The target was a GRAM domain-containing protein from Halobacillus.

Target sequence: MLCSQPIVWKTRTIEDNQQFYVEENSSIDLYEDQVVTPSESISMENIFDVSFKKFSGESGLLYLHTNQGVKTYMVKESPFTWIETFHQYK

Starting nanobody binder, numbered sequentially like the target: QVQLQESGGGLVQPGGSLRLSCIASGRTSSIDFMGWFRQVPGKERTFVSGIIFDIDLTYYVNSVKGRFTISRDRAKNTVYLQMNSLKPEDTAVYYCAADVRGRSGYYWGQGTQVTVSS

Predicted starting complex, target first:
């Protein structure tokens, strides 16, 4: 694991054939060959770029520009180190 | 190509409640996030609360958690901010914002004034 970025996440849980959403904190983890999110693993070859759009302070939206479209994640801490590491290994 | 119209601001006493509305029109199908920011004169806009549409993720800054609730009506392209237990420090112009993937910056509404004063 090269770098880990904390994100705000919402997990879908199925109990008794009913769907529930549970809010939890999680991360997006960067590896040499993939990015691992709470819901999926995305091969590095399928991620063209990453970028950040700030709200205020350090929080904002982290974007993964992938072959299946743009994936959006909410971060409470600036993802500068994670983005810099991504560009080093891309 | 996205227009935002806020409503619901006003003058309330401390402990009071207000409900803000934001209606999005135009090319709304590409919106991936909507939220609320607020601005006090002489300071930059600061984030209050938002929703990521793809996963219905809601998020609040700590100063409003438990007091404010963001929600949306998918059919009306409308986002609401229910503000309860209002404090004088909540006094600001509240702006609705919309994010469109692949564009820099946000689309903004005109703002609605919220004043909390005895």
């Amino acid at each position: 694991m090269l770098c880990s970025q904390p994100i705000v996440w919402k997990t879908r849980t199925i109990e008794d054939n009913q769907q529930f959403y549970v809010e939890e904190n999680s991360s997006i983890d960067l590896y040499e060959d993939q990015v691992v999110t709470p819901s999926e693993s995305i091969s590095m070859e399928n991620i063209f770029d990453v970028s950040f759009k700030k709200f205020s302070g350090e929080s904002g939206l982290l974007y993964l520009h992938t072959n299946q479209g743009v994936k959006t994640y909410m971060v409470k801490e600036s993802p500068f180190t994670w983005i810099e590491t991504f560009h080093q290994y891309k | 190509q996205v227009q935002l119209q806020e409503s619901g601001g006003g003058l309330v006493q401390p402990g009071g409640s207000l409900r803000l509305s934001c209606i999005a029109s135009g090319r709304t199908s590409s919106i991936d996030f909507m939220g609320w920011f607020r601005q006090v004169p002489g300071k930059e806009r600061t984030f209050v609360s938002g929703i990521i549409f793809d996963i219905d993720l809601t998020y609040y800054v700590n100063s409003v958690k438990g007091r404010f609730t963001i929600s949306r009506d998918r059919a009306k392209n409308t986002v609401y901010l229910q503000m309860n237990s209002l404090k004088p420090e909540d006094t600001a112009v509240y702006y609705c914002a919309a994010d469109v993937r692949g564009r820099s910056g946000y689309y903004w509404g005109q703002g609605t004034q919220v004043t909390v004063s005895s």

All structures and binding effects described here were predicted by computation, and none was measured experimentally.

The first trial, F33Y in the binder's CDR1, was predicted to be severely damaging. F33 had rested against the target's F55, L61 and M74, a hydrophobic group well suited to a plain aromatic ring. With tyrosine, no reliable binding arrangement emerged, so its contacts could not be described. The added hydroxyl may have lacked room or a hydrogen-bonding partner there. The starting design remained the baseline, the best design so far and the one on which the next change was made.

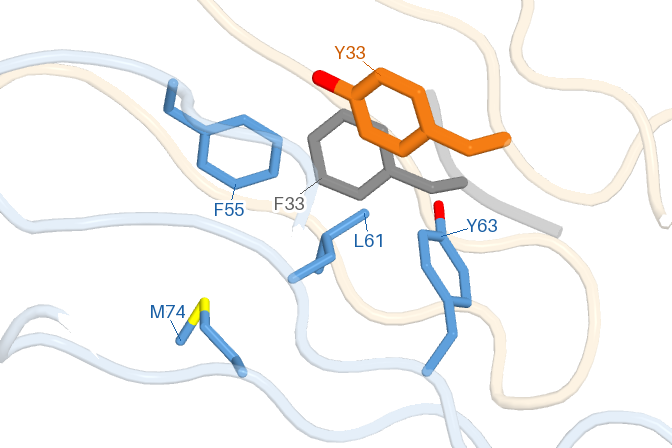
F33Y is shown with target residues F55, L61, Y63 and M74, with the old side chain in gray, the new one in orange and the target's residues in blue. Each close-up shows one of several predicted models, with close polar atoms joined by dashes; only those that persist from model to model count as bonds in the text.

With R101G, in CDR3, the binder came out ahead in the prediction. The arginine had lain against target V70 and hydrogen-bonded to its backbone, whereas glycine only grazed V70 and Y63. Binder D99 also lost its close packing against target K53, though their salt bridge survived. These losses did not explain the gain; possibly glycine let the loop settle more comfortably, or removed a positive charge from a surface bearing lysines. R101G entered the baseline.

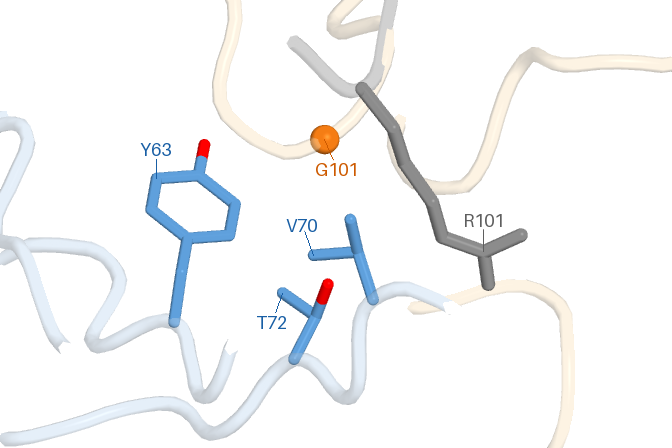
R101G is shown beside target residues Y63, V70 and T72.

Y106F, also in CDR3, was predicted to be advantageous. The tyrosine had contacted target K53 and F55 and formed a hydrogen bond to the backbone of K54. Phenylalanine gave up that bond, kept the other contacts and reached L61, while binder T46 came to rest against target S56. A wholly nonpolar ring probably suited the surface formed by F55, L61 and the hydrocarbon stem of K53. The baseline now carried R101G/Y106F.

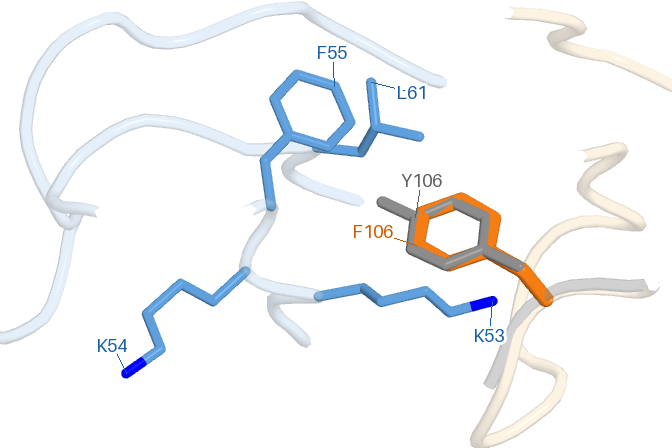
Y106F is shown with target residues K53, K54, F55 and L61.

The F33I variant was predicted to bind more weakly than this baseline. Isoleucine retained the contact with target L61 but did not reach F55 or M74, and binder I52 lost its contact with target Y73. Hydrophobicity alone therefore seemed insufficient at this CDR1 position, where a smaller, branched side chain could not span the same surface as the flat ring. F33 was retained.

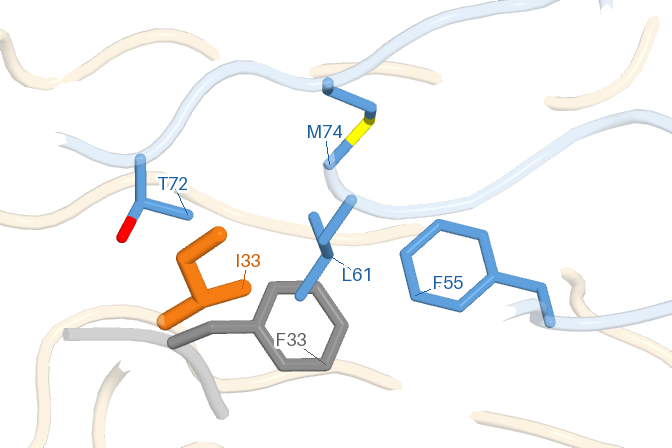
F33I is shown among target residues F55, L61, T72 and M74.

In CDR2, I52T was predicted to be tolerated, with essentially no difference from the baseline. Isoleucine had sat against Y73 and M74 on a target strand; the smaller, more polar threonine merely brushed M74. The contact between binder T46 and target S56 also disappeared. The packing supplied by I52 apparently contributed little, but threonine offered no advantage and was not adopted.

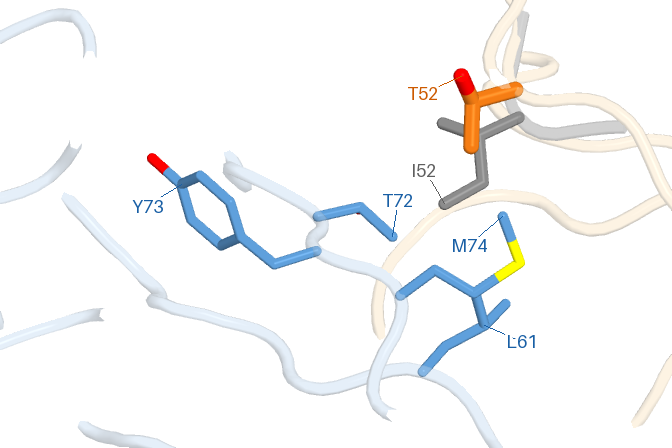
I52T is shown near target residues L61, T72, Y73 and M74.

D99N, in CDR3, came out far behind in the prediction. The aspartate had formed a salt bridge with target K53, hydrogen-bonded to Y63 and fitted against L61 and Y63. Asparagine, similar in size but neutral, still hydrogen-bonded to K53 and Y63 and lay against K53, yet it could not form the salt bridge. This suggested that the negative charge mattered and that neutral hydrogen bonds were a poor substitute. The baseline kept D99.

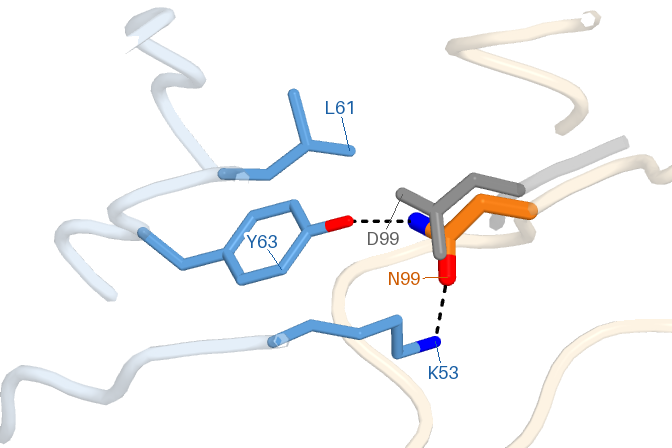
D99N is shown with target residues K53, L61 and Y63.

Removing a CDR1 side chain with D32G left predicted binding about the same. D32 had touched target T72 and hydrogen-bonded to it, while glycine made no persistent contact with the target. That hydrogen bond was apparently dispensable, as can happen when water serves both partners equally well. The change was not carried forward.

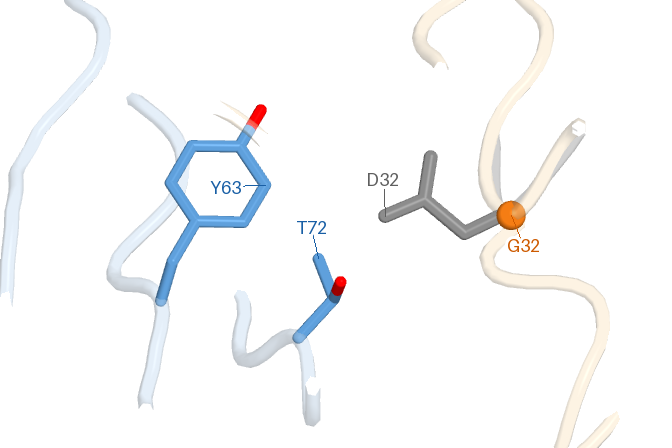
D32G is shown beside target residues Y63 and T72.

L57Y, in CDR2, was predicted to weaken binding greatly. Leucine had nestled against V8, W9 and K10 in a loop near the target's N-terminus. Tyrosine kept V8 and K10 and reached E23, forming a hydrogen bond there, but lost W9. Binder I52 also parted from target Y73, and binder I55 lost its backbone hydrogen bond to K10. The larger ring probably disturbed the seating of CDR2 more than the new bond could repay, and L57 stayed.

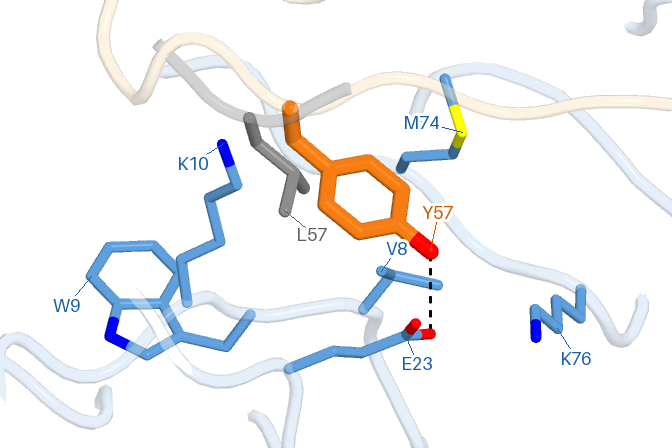
L57Y is shown with target residues V8, W9, K10, E23, M74 and K76.

The prediction placed I52P far behind the baseline. Proline touched target T72 instead of Y73 and M74, and the binder shifted on the target. Binder F47 gained contact with target M74, and binder D99 packed against target K53, but hydrogen bonds were lost from binder D32 to target T72 and from the backbones of binder F47 and I55 to target S56 and K10, respectively. Since threonine had been tolerated with little packing, proline's constraint on the CDR2 backbone was the likelier cause. The change was discarded.

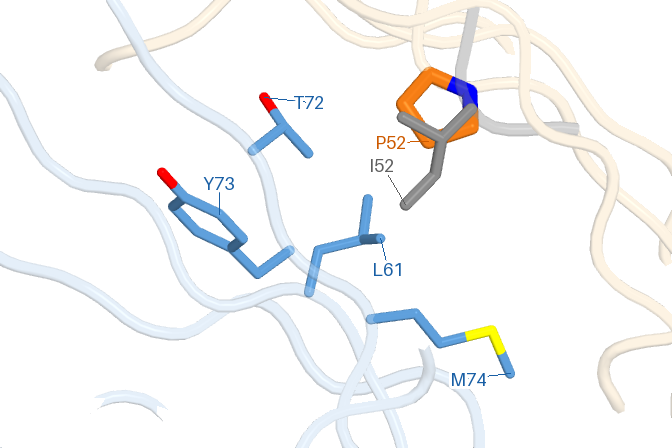
I52P is shown near target residues L61, T72, Y73 and M74.

D32S was neutral in the prediction. Serine made only glancing contact with target T72, in place of the aspartate's hydrogen bond and closer fit. Together with the glycine result, this indicated that neither the charge nor the hydrogen bond of this CDR1 residue was needed. With nothing gained, the baseline kept D32.

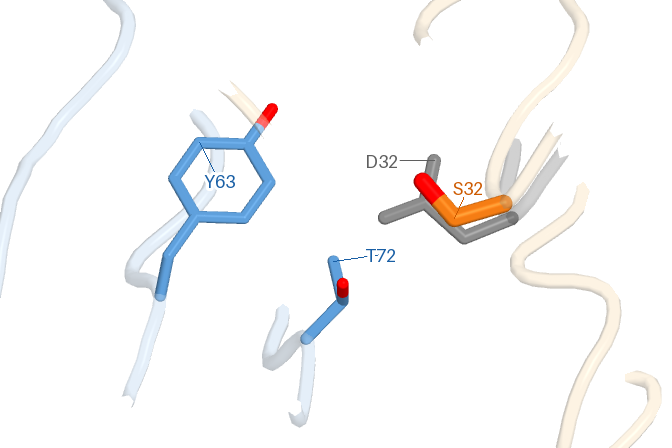
D32S is shown beside target residues Y63 and T72.

For L57D, much weaker binding was predicted. Aspartate scarcely met target W9 and K10 and lost V8, where leucine had fitted against them all. Binder T58 gained hydrogen bonds to K10, and binder F47 reached target M74, but binder T46 and F47 lost their links to target S56, and binder D32 its hydrogen bond to target T72. Despite the nearby lysine, a short charged group seemed a poor replacement for nonpolar packing against this loop. Leucine was retained.

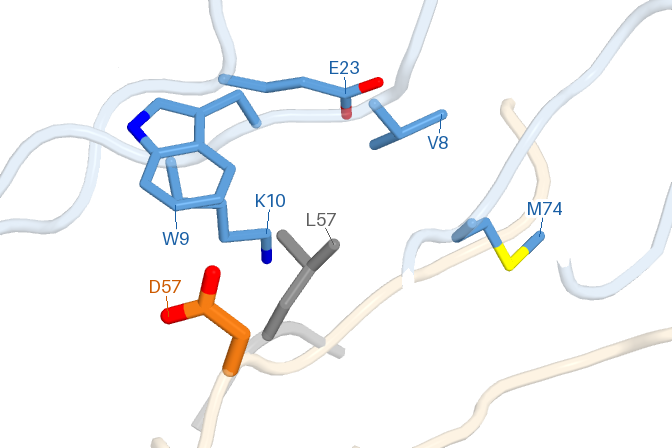
L57D is shown with target residues V8, W9, K10, E23 and M74.

D99E was predicted to be strongly damaging, although it preserved the negative charge. Glutamate lay against target Y63 but lost the hydrogen bond to it, the salt bridge with K53 and the contact with L61. Its additional methylene group probably carried the carboxylate out of position. Charge thus appeared useful at this CDR3 site only when held at the right distance from the backbone, and the baseline was unchanged.

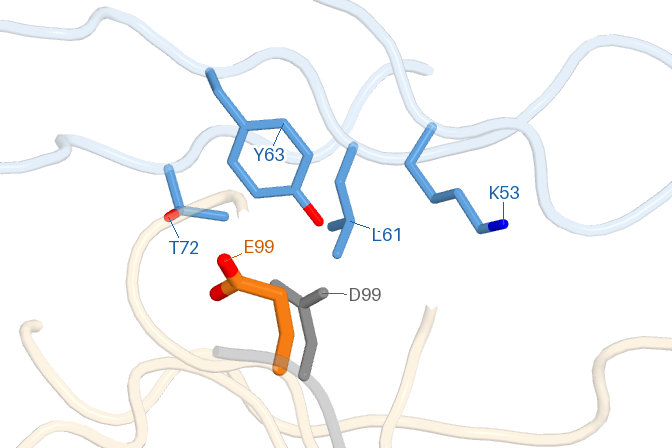
D99E is shown with target residues K53, L61, Y63 and T72.

G105A, in CDR3, came out level with the baseline in the prediction. The glycine backbone had hydrogen-bonded to target K53, whereas alanine was only in slight contact with that residue. The loop could apparently accommodate a methyl group and forgo this bond, perhaps because its other links to K53 remained. The change was not taken up.

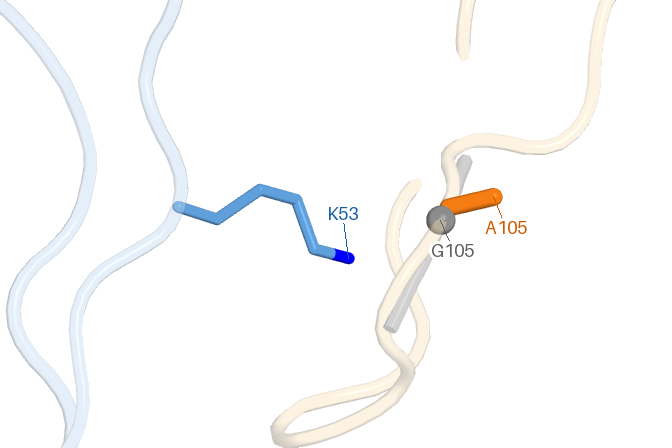
G105A is shown next to target residue K53.

F33N fell far behind in the prediction. Asparagine only skimmed target L61 and T72, leaving the surface of F55, L61 and M74 without its covering ring. Binder D32 lost its hydrogen bond to target T72, and binder T46 and F47 lost their links to target S56. Set beside tyrosine and isoleucine, this result suggested that the site required both the shape and the nonpolar character of phenylalanine, which was kept.

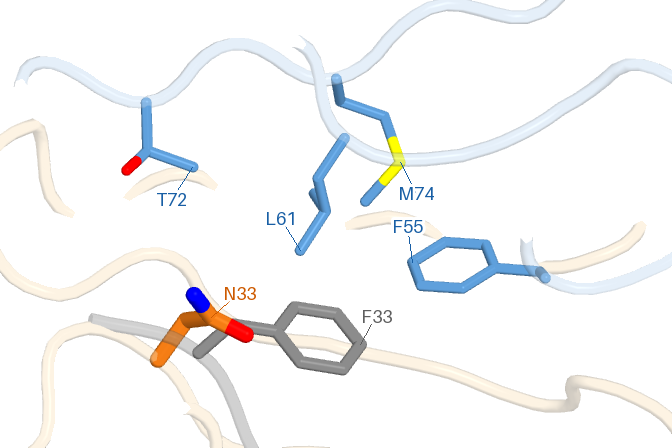
F33N is shown among target residues F55, L61, T72 and M74.

The L57F variant was predicted to bind far more weakly. Phenylalanine contacted target V8, W9 and K10, just as leucine had. Elsewhere, binder D99 gained packing against target K53, and binder T46 lost contact with target S56. These small differences did not account for so large an effect. As tyrosine and aspartate had also fared badly, the site may have needed the particular size and flexibility of leucine, which remained in the baseline.

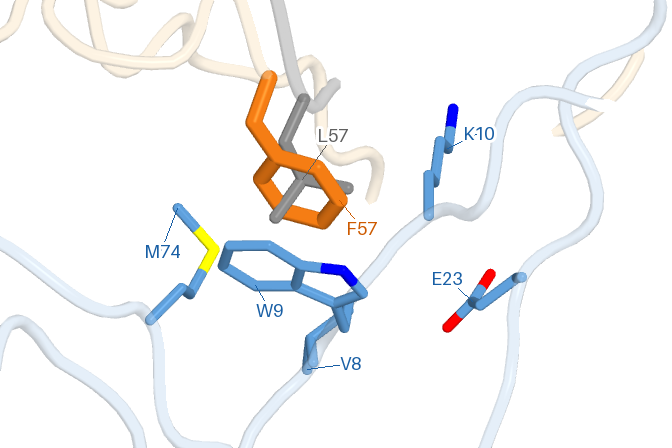
L57F is shown with target residues V8, W9, K10, E23 and M74.

A large loss of binding was predicted for D99I. Isoleucine touched target Y63 but could supply neither the hydrogen bond to it nor the salt bridge with K53. Target L61 lost its contacts with binder residues 99 and 106, while gaining one with binder I52. Every replacement tried for D99 had broken the salt bridge, which supported the inference that this precisely placed ion pair anchored CDR3. Aspartate was again retained.

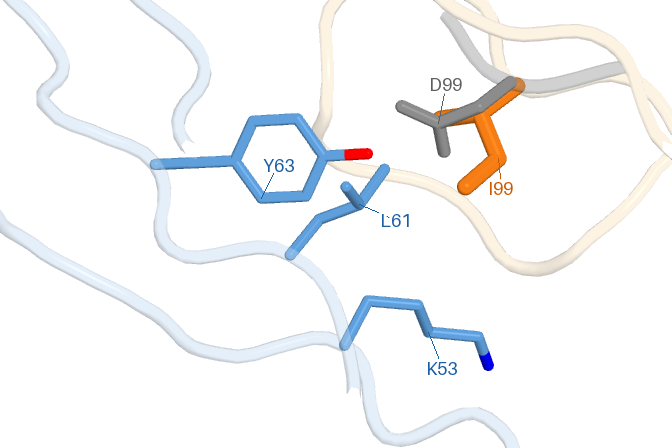
D99I is shown with target residues K53, L61 and Y63.

I55L, in CDR2, was predicted to be tolerated without improving binding. Like isoleucine, leucine leaned against target W9 and kept a backbone hydrogen bond to K10, and binder I52 additionally reached target L61. The tryptophan seemed to accept either branching pattern in an aliphatic partner of this size. The baseline kept I55.

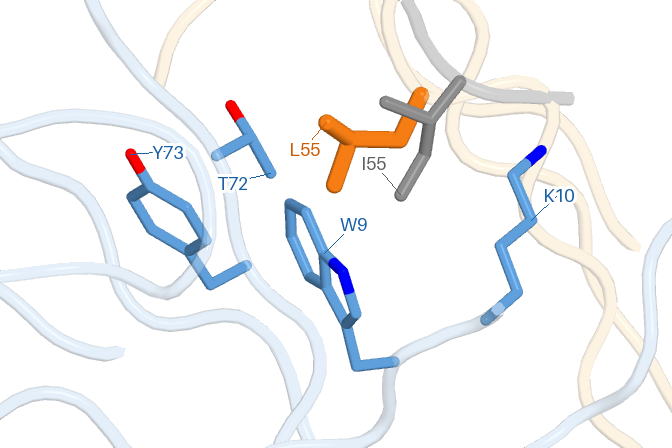
I55L is shown near target residues W9, K10, T72 and Y73.

With I52L, the binder was predicted to bind more tightly. Leucine rested against target T72, whereas isoleucine had contacted Y73 and M74 further along the strand. That switch alone did not explain the gain, because proline had also touched T72. Leucine, which branches further from the backbone than isoleucine or threonine, may have fitted the strand without imposing proline's constraint on CDR2. The change was added to the baseline.

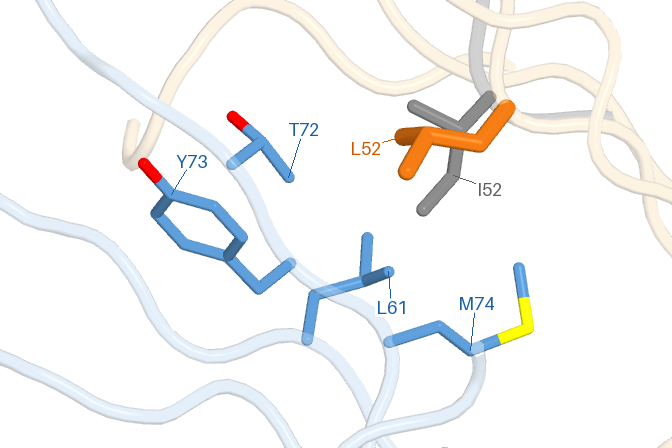
I52L is shown near target residues L61, T72, Y73 and M74.

The best design overall was therefore I52L/R101G/Y106F. It came out far ahead of the starting nanobody in the prediction, and its interface was modelled with confidence.

Final binder sequence: QVQLQESGGGLVQPGGSLRLSCIASGRTSSIDFMGWFRQVPGKERTFVSGILFDIDLTYYVNSVKGRFTISRDRAKNTVYLQMNSLKPEDTAVYYCAADVGGRSGFYWGQGTQVTVSS

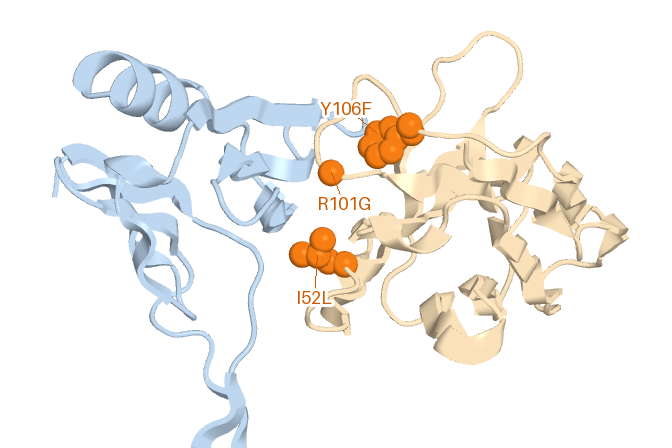
The whole final complex is shown with the target in pale blue, the binder in pale orange and the side chains that differ from the start as orange spheres.

Taken together, the predictions favored a binder that covered the target's F55, L61 and M74 with nonpolar rings and placed a short acidic side chain between its K53 and Y63. In binder terms, this meant phenylalanine at 33 and 106, and aspartate at 99. Framework residues F37 and F47 also met target F55, and binder Y59 met target M74 and K76, although these positions were never varied. Against the target loop bearing V8 and W9, the predictions favored leucine at binder position 57 and accepted either isoleucine or leucine at 55. Leucine was preferred at 52 and glycine over arginine at 101, while positions 32 and 105 tolerated the small residues tried.

The predictions disfavored a ring hydroxyl at binder position 33 and, less strongly, at 106, as well as smaller side chains at 33, aromatic or acidic ones at 57, and proline at 52. Neutralizing or lengthening the aspartate at 99 was likewise to be avoided. Several hydrogen bonds could be given up without predicted cost, so what this target appeared to reward was closely fitted nonpolar packing together with a well-positioned salt bridge to its K53.